Mutating a nanobody against the toxin MazF

The target is the bacterial toxin MazF, with this sequence: MKRGEIRTLQADGYASKPRPLVIVQSDAVDRFDSVITCLLTSYDSSDIDTRVRLEPSPENGLNKVSYVMTDKIVTVDRKLLGYQVGVVDDAAMANIGRQLMRVLGLL

The starting nanobody has this sequence: EVQLVESGGGVVQPGGSLRLSCAASGFTSRIEEVYWYRQAAGIERELIASIFAGGSTDYVDSVKGRFTISRDNSENTMYLQMNSLRAEDTGLYYCAAEDEDTMYLLSEEERLYWGQGTLVTVSS

Structure prediction before any mutation:
Amino acid sequence: MKRGEIRTLQADGYASKPRPLVIVQSDAVDRFDSVITCLLTSYDSSDIDTRVRLEPSPENGLNKVSYVMTDKIVTVDRKLLGYQVGVVDDAAMANIGRQLMRVLGLL
Amino acid sequence: EVQLVESGGGVVQPGGSLRLSCAASGFTSRIEEVYWYRQAAGIERELIASIFAGGSTDYVDSVKGRFTISRDNSENTMYLQMNSLRAEDTGLYYCAAEDEDTMYLLSEEERLYWGQGTLVTVSS
């Protein structure tokens, strides 16, 4: 698992569709059984500056416009992560990094 | 206080139609996924349909093509259109939802808010 991968989250009672999330943890931080992620939503979040819009692409594997929710930072057990949906492009990952610093008060 | 209130249940003949509504109030964050469950007498509650905020839907095989889940995000109201009703569709119908603040919780019990249910009876 590497930073920028979009993977599925497995949870009790998810009906038919696993939830996508983006791995935001540094690849240099790899000694834990858990990984730090941000949730994705298809709910239009264009009015929320800290959420990063992703257009669907073959590379990211998304089939709808989605928003990376930097306000929903979630640590998950690696065994609850399913298959890789795709990878976020470098420009979008740089933006996600900037919004995470903003959300965490590091700017 | 978060509340989900179902309505639209009633008595209908086989082959008939009903439209269930679920009105949401008191949510402080946006609702991410909405579910309809049903419970027949003596049977555990079963999921029958779901819809995401972006409109993606799923159905169990027994209702595919007969039931349609939908949502109006501006009114925080969710619907289940039930067509071609059969006697085995009789039961108590619940809506359930998770929002942006609970969607990360791994336990369904902690993640979902529930309505009290609306009764659907299909009988001749």

Every structure and every verdict on binding here comes from computation, with no experiment behind it.

Trial 1. What happens when the binder's Tyr35, in CDR1 (numbering runs sequentially along each chain), is mutated to Gly?

Result: The variant scores below the starting design, which remains the template, the best design so far and the base for the next trial. Tyr35 rests against target Ala15 and hydrogen bonds to target Arg19. Glycine has no side chain to do either job, which may be why the variant has no reliable modelled pose.

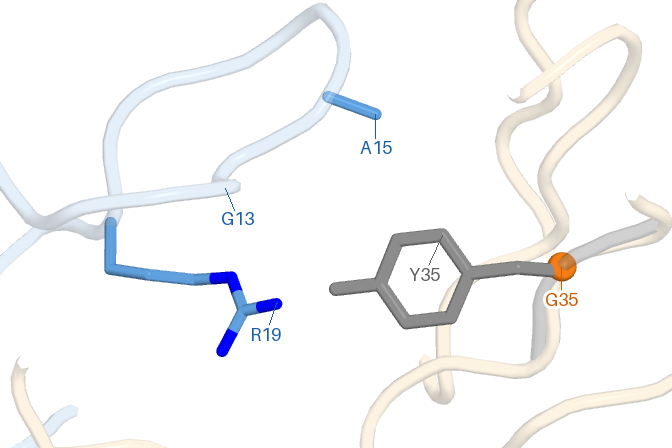
Tyr35 to Gly, laid onto the template's pose near target Ala15 and Arg19, with the old side chain gray, the new residue orange and target residues blue. In every panel, a dashed line is a polar contact in that particular model; the text follows the consensus of the predictions, so the two can differ.

Trial 2. How does the binder fare with Glu33 to Gln in CDR1, Gly55 to Ala in CDR2 and Asp101 to Glu in CDR3?

Result: The combination is predicted to impair binding. In the template, Glu33 and Asp101 form salt bridges with target Arg19 and Lys72 respectively, while Gly55 has no stable partner. Neutralizing one acid and lengthening the other could disturb both pairs, but the new pose is too uncertain to tell.

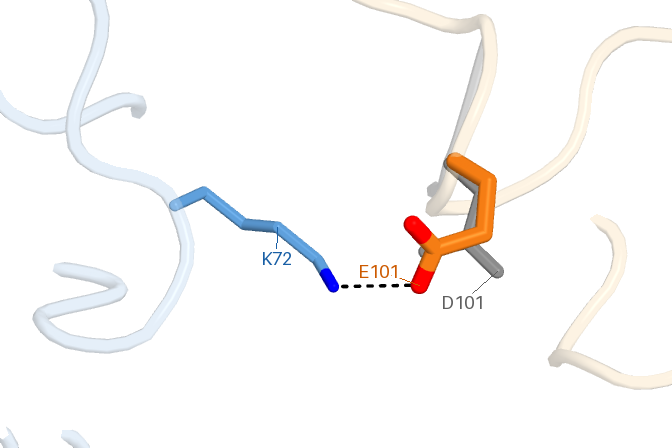
Asp101 to Glu beside target Lys72.

Trial 3. What about Arg30 to Pro and Glu33 to Gln in CDR1, with Glu98 to Trp in CDR3?

Result: These mutations are predicted to be harmful. Binder Arg30 lies against target Tyr43 and hydrogen bonds to the backbone of target Asp44, and both glutamates pair with target Arg19. The variant cannot be placed with confidence, plausibly in part because that arginine loses two negative partners at once.

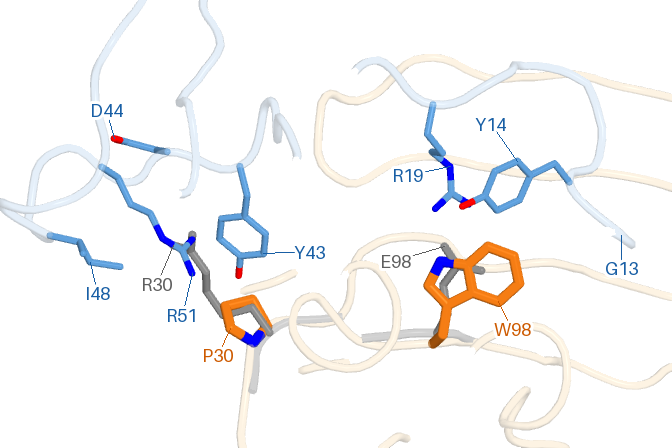
Arg30 to Pro and Glu98 to Trp, laid onto the template's pose near target Arg19, Tyr43 and Asp44.

Trial 4. What follows from Phe52 to Asp in CDR2, plus Glu108 to Pro and Arg111 to Tyr in CDR3?

Result: The variant scores about level with the template, which is kept. Phe52 leans on target Lys17 and Arg19, whereas Asp52 hydrogen bonds to target Ser42 and forms a salt bridge with target Lys64. Pro108 keeps the contact with target Gly13 and adds Asp12. Tyr111 trades the arginine's contacts with target Asp12 and Tyr14 for a hydrogen bond to Ser16. Binder Glu33 also switches from target Arg19 to Lys17, and binder Tyr35 leaves target Ala15, so gains and losses may cancel.

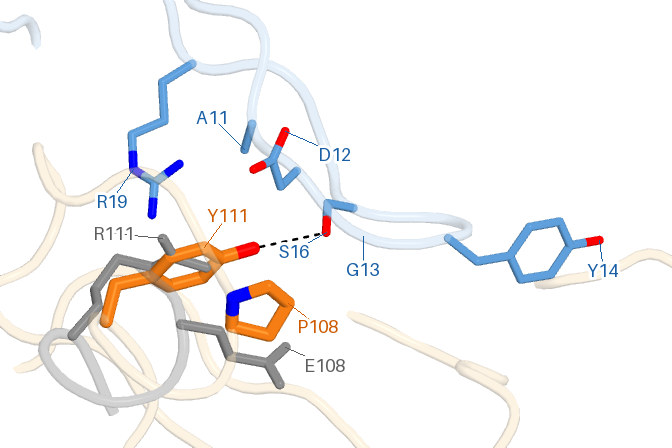
Arg111 to Tyr and Glu108 to Pro near target Asp12, Gly13, Tyr14 and Ser16.

Trial 5. What is the effect of Asp58 to Lys in CDR2, with Tyr104 to Ala and Arg111 to Phe in CDR3?

Result: This set scores below the template. Asp58 has no lasting contact, but Tyr104 covers the hydrophobic target residues Leu39 and Val74. Alanine is probably too small to replace it, and phenylalanine cannot make Arg111's hydrogen bond to the backbone of target Asp12. No dependable pose emerges to test either idea.

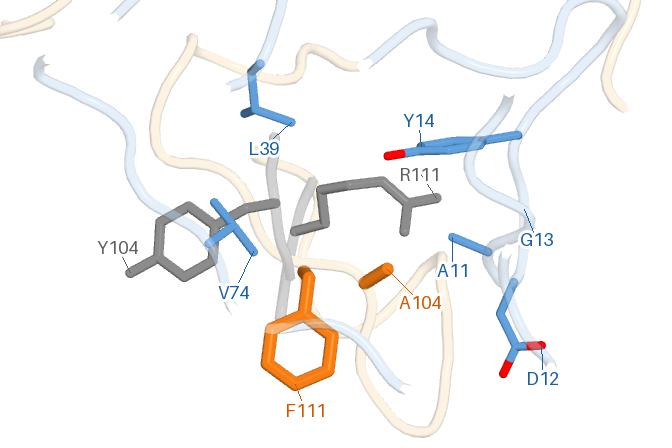
Arg111 to Phe and Tyr104 to Ala, laid onto the template's pose near target Asp12, Leu39 and Val74.

Trial 6. How do Glu33 to Asp in CDR1 and Asp99 to Ser and Arg111 to Tyr in CDR3 perform?

Result: Together they are predicted to impair binding. They shorten an acid paired with target Arg19 and replace the arginine that touches target Asp12 and Tyr14. Binder Asp99 has no regular partner on the target. The variant's placement is unresolved, so the contacts do not identify a cause.

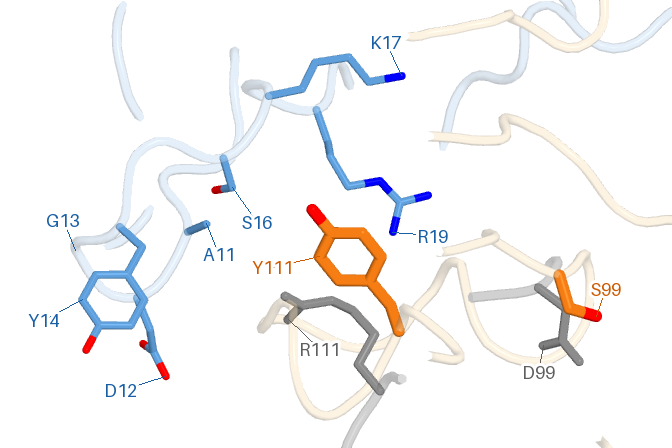
Arg111 to Tyr and Asp99 to Ser near target Asp12, Tyr14 and Arg19.

Trial 7. What does Tyr104 to Trp, in CDR3, do by itself?

Result: The mutation is predicted to be harmful. Tyrosine sits on target Leu39 and Val74, and with tryptophan there is no trustworthy pose. Both are aromatic, so the size or shape of the ring may matter on this patch.

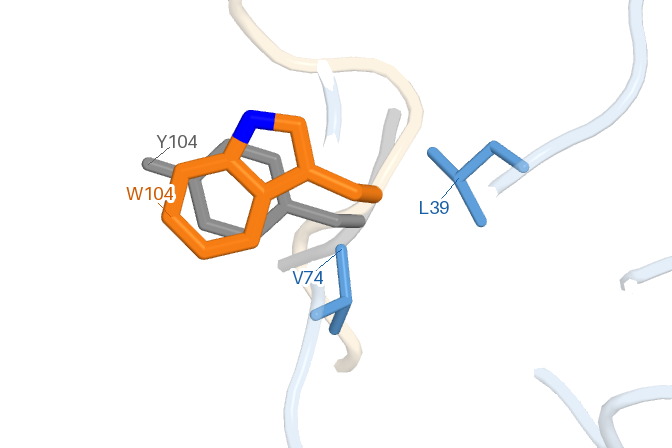
Tyr104 to Trp beside target Leu39 and Val74.

Trial 8. What if Glu33 to Gln in CDR1 joins Asp58 to Tyr in CDR2 and Tyr104 to Ile in CDR3?

Result: The variant scores below the template. It gives up a charge facing target Arg19 and puts a shorter, branched side chain in place of the ring on target Leu39 and Val74. Either could be costly, though the new contacts cannot be read reliably.

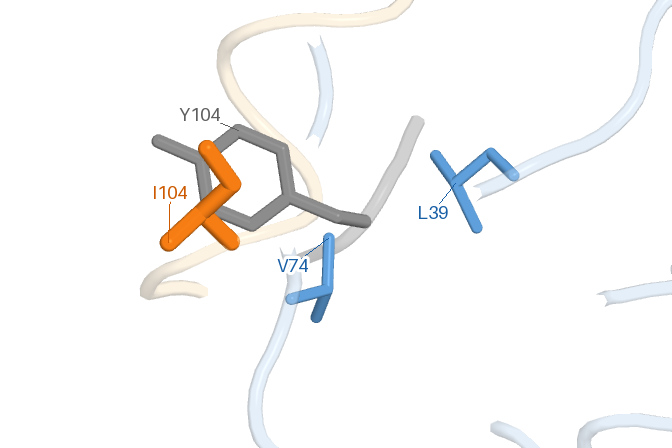
Tyr104 to Ile, laid onto the template's pose beside target Leu39 and Val74.

Trial 9. What comes of Ile31 to Asp in CDR1, with Phe52 to Ala and Ala53 to Met in CDR2?

Result: The trio is predicted to impair binding. In the template, Ile31 grazes target Tyr43, Ala53 sits against that ring, and Phe52 contacts target Lys17 and Arg19. Added charge and bulk near the tyrosine might fit poorly, but the pose is uncertain and no mutation is isolated.

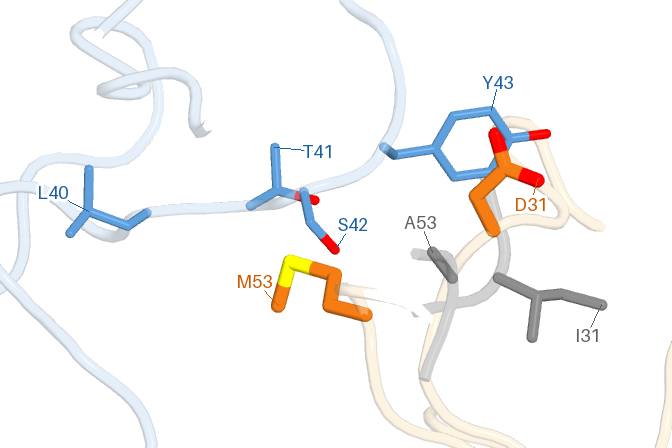
Ala53 to Met and Ile31 to Asp, laid onto the template's pose near target Ser42 and Tyr43.

Trial 10. What does Ala53 to Gly, in CDR2, do by itself?

Result: It scores above the template and becomes the new one. Without alanine's methyl group, the residue only brushes target Tyr43. Glycine might let the loop relax, but the contacts do not explain the gain.

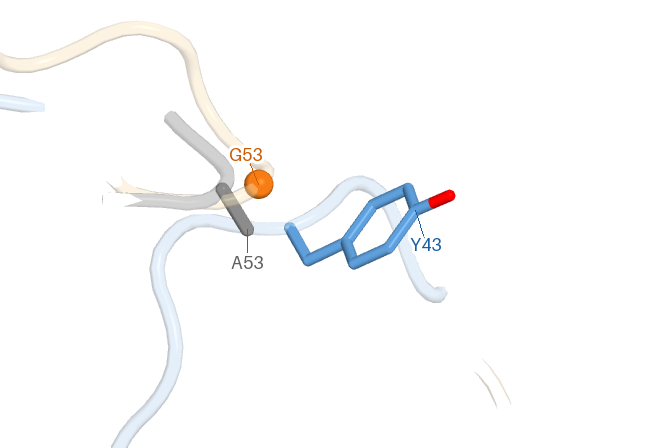
Ala53 to Gly beside target Tyr43.

Trial 11. How does the binder fare with Phe52 to Asp and Gly53 to Ala in CDR2, plus Leu105 to Ile in CDR3?

Result: The variant scores far above the template, and all three mutations are carried forward. Where Phe52 lay against target Lys17, Asp52 forms a salt bridge with target Lys64. The restored Ala53 settles against target Tyr43, and Ile105 just reaches target Ala11, where leucine had no stable contact.

Elsewhere, binder Arg30 and Glu33 gain salt bridges with target Asp47 and Lys17 respectively. The backbone hydrogen bond of binder Gly54 moves from target Lys64 to Ser42, and binder Met103 leaves target Met69. Better charge pairing around the two lysines is a plausible reason for the gain. Still, Asp52 cannot take sole credit, and with different companions in trial 4 it gives no net benefit.

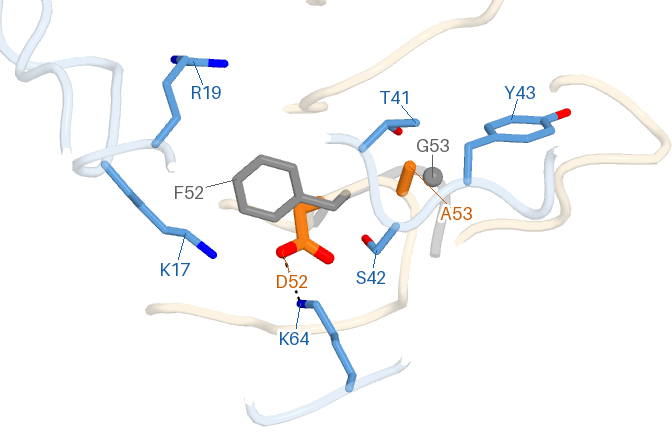
Phe52 to Asp and Gly53 to Ala near target Lys17, Tyr43 and Lys64.

Trial 12. What is the effect of Glu32 to Asn in CDR1?

Result: The mutation is predicted to be harmful. Glu32 hydrogen bonds to target Thr41, while the shorter, neutral asparagine only skims target Thr41 and Arg19. Binder Arg30 loses its salt bridge with target Asp47, and binder Met103 exchanges target Arg19 for Met69. Glutamate's reach, its charge or both seem to matter.

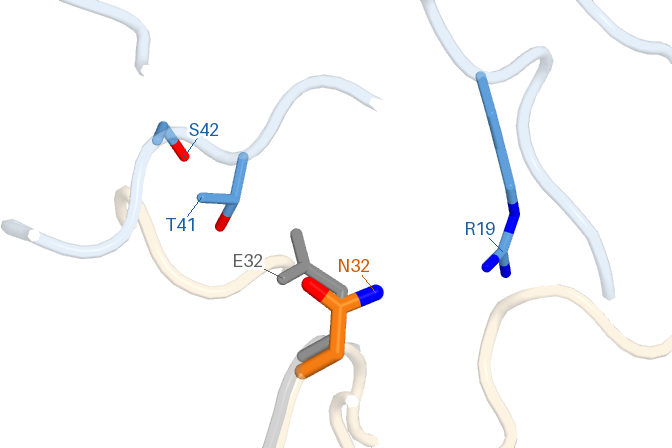
Glu32 to Asn near target Arg19, Thr41 and Ser42.

Trial 13. And Glu33 to Asp, next door in CDR1?

Result: This is predicted to be harmless, with no clear gain, so the template keeps Glu33. Aspartate retains the salt bridge with target Lys17 and adds one with Arg19. Binder Tyr37 meets target Tyr14, and binder Met103 gains a backbone hydrogen bond with target Arg19. However, binder Glu100 comes close to target Asp71, and repulsion between those acids may offset the additions.

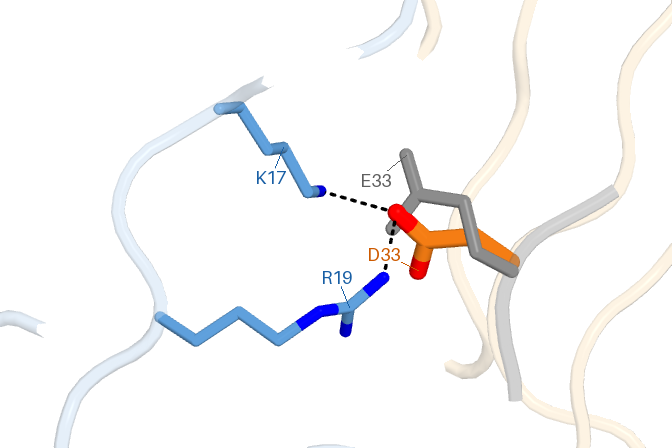
Glu33 to Asp beside target Lys17 and Arg19.

Trial 14. What about Gly54 to Ile in CDR2, with Glu98 to Gln and Glu108 to Leu in CDR3?

Result: This combination scores far below the template. Gly54 makes a backbone hydrogen bond with target Ser42, Glu98 pairs with target Arg19, and Glu108 lightly touches the target loop from Asp12 to Ala15. A branched residue could distort CDR2, and glutamine cannot form a salt bridge, but without a credible pose both explanations are conjecture.

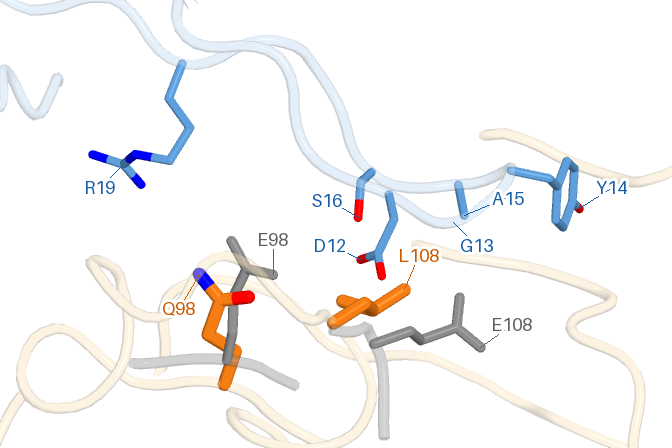
Glu108 to Leu and Glu98 to Gln near target Asp12, Tyr14 and Arg19.

Trial 15. What follows from Ser56 to Gln in CDR2, with Met103 to Tyr and Tyr104 to Val in CDR3?

Result: The set is predicted to impair binding. Gln56 keeps serine's hydrogen bonds with target Lys17 and Lys64, and Val104 still touches target Leu39 and Val74. Tyr103 retains methionine's contacts with target Arg19 and Leu39, adding target Met69 and a backbone hydrogen bond with the arginine. The contacts do not account for the drop, although valine may cover its patch less fully than tyrosine.

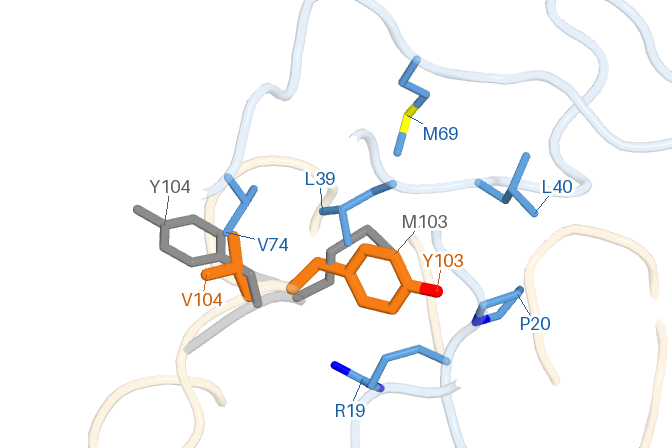
Met103 to Tyr and Tyr104 to Val near target Arg19, Leu39, Met69 and Val74.

Trial 16. How do Glu32 to Asp in CDR1 and Ala53 to Phe and Ser56 to Thr in CDR2 perform?

Result: They are predicted to be very harmful together. Aspartate may fall short of Glu32's partner, target Thr41, and phenylalanine may crowd target Tyr43 where alanine fits. Threonine adds a branch at a position bonded to target Lys17 and Lys64. No convincing arrangement is found, and the three effects cannot be separated.

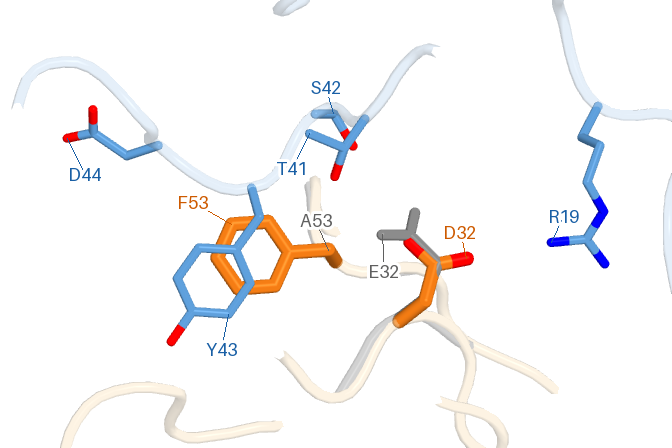
Glu32 to Asp and Ala53 to Phe, laid onto the template's pose near target Thr41 and Tyr43.

Trial 17. What happens with Glu32 to Ile alone, in CDR1?

Result: It scores far below the template. Isoleucine's side chain cannot hydrogen bond to target Thr41, and the binder's position becomes uncertain. Taken with the asparagine and aspartate variants, this suggests that the site favors a long side chain with an acidic tip.

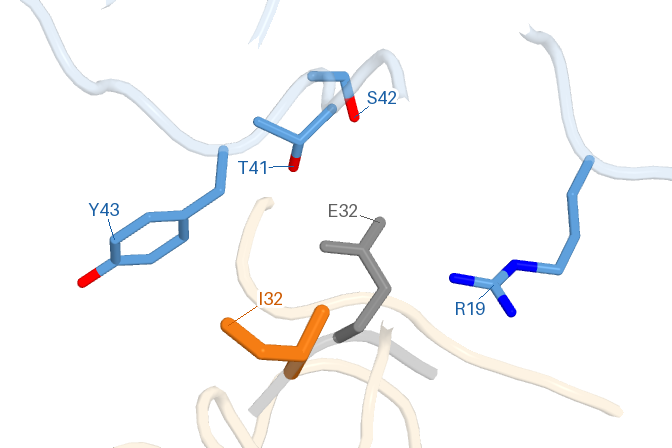
Glu32 to Ile near target Arg19, Thr41 and Tyr43.

Trial 18. What does Glu100 to Asp do in CDR3?

Result: The mutation is predicted to impair binding. Glu100 pairs with target Arg51 and lies against target Met69. Asp100 keeps the pairing and adds a salt bridge and a backbone hydrogen bond with target Lys72, but leaves Met69 and approaches the like-charged target Asp71. Binder Met103 gains contacts with target Arg19 and Met69, while binder Asn73, Asp101 and Tyr104 lose target Tyr43, Lys72 and Val74 respectively. The shorter acid appears to win its new partner at the expense of other contacts.

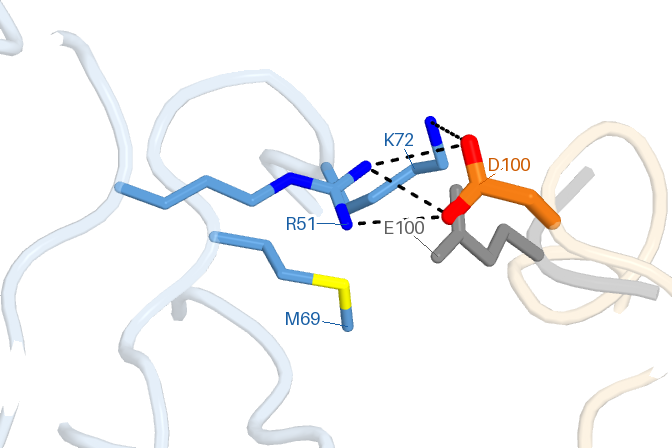
Glu100 to Asp near target Arg51, Met69 and Lys72.

Trial 19. What comes of Ile31 to Gln in CDR1, Thr57 to Tyr in CDR2 and Arg111 to Leu in CDR3?

Result: The variant scores far below the template. Before and after, positions 31 and 57 only graze target Tyr43 and Lys17 respectively. Leu111 removes a positive charge near target Arg19 but finds no partner, and target Met69 passes from binder Glu100 to Met103. Binder Leu106 loses both its contact with target Ala11 and its backbone hydrogen bond to target Asp12. That loosening of CDR3 may explain the drop, though it cannot be traced to one mutation.

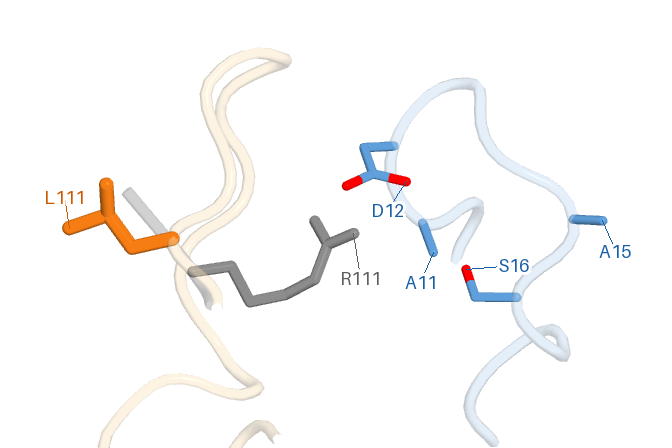
Arg111 to Leu near target Ala11, Asp12, Ala15 and Ser16.

The best design overall comes from trial 11. It differs from the start by Phe52 to Asp and Leu105 to Ile, scores far above it, and has an interface predicted with moderate confidence.

Its sequence is: EVQLVESGGGVVQPGGSLRLSCAASGFTSRIEEVYWYRQAAGIERELIASIDAGGSTDYVDSVKGRFTISRDNSENTMYLQMNSLRAEDTGLYYCAAEDEDTMYILSEEERLYWGQGTLVTVSS

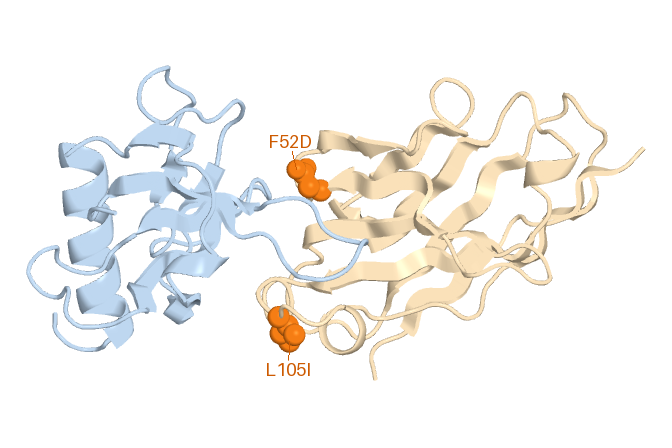
The final complex, with MazF pale blue, the nanobody pale orange and the side chains that differ from the start as orange spheres.

Against MazF, the predictions favor a binder that offers acids to a largely positive surface. Binder Glu33, Asp52, Glu98, Glu100 and Asp101 pair with target Lys17, Lys64, Arg19, Arg51 and Lys72 respectively. Length matters as well as charge: position 33 accepts either acid in the best design, position 100 prefers glutamate, and position 32 does best with glutamate reaching target Thr41.

The predictions also favor well-fitted packing around those charges. Binder Met103 and Tyr104 cover the hydrophobic patch at target Leu39 and Val74, and binder Tyr35 rests on target Ala15. Binder Leu106 touches target Ala11 and Leu80 while its backbone bonds to target Asp12. Target Tyr43 is met by binder Arg30, Asn73 and a small residue at position 53.

Single mutations argue against glycine at binder position 35, asparagine or isoleucine at 32, aspartate at 100 and tryptophan at 104. Combined mutations argue, less firmly, against neutralizing Glu33 or Glu98, shrinking Tyr104, or adding bulk at 53 and 54. Extra contacts alone do not ensure better predicted binding, so the favored design matches the target's charges while keeping this packing intact.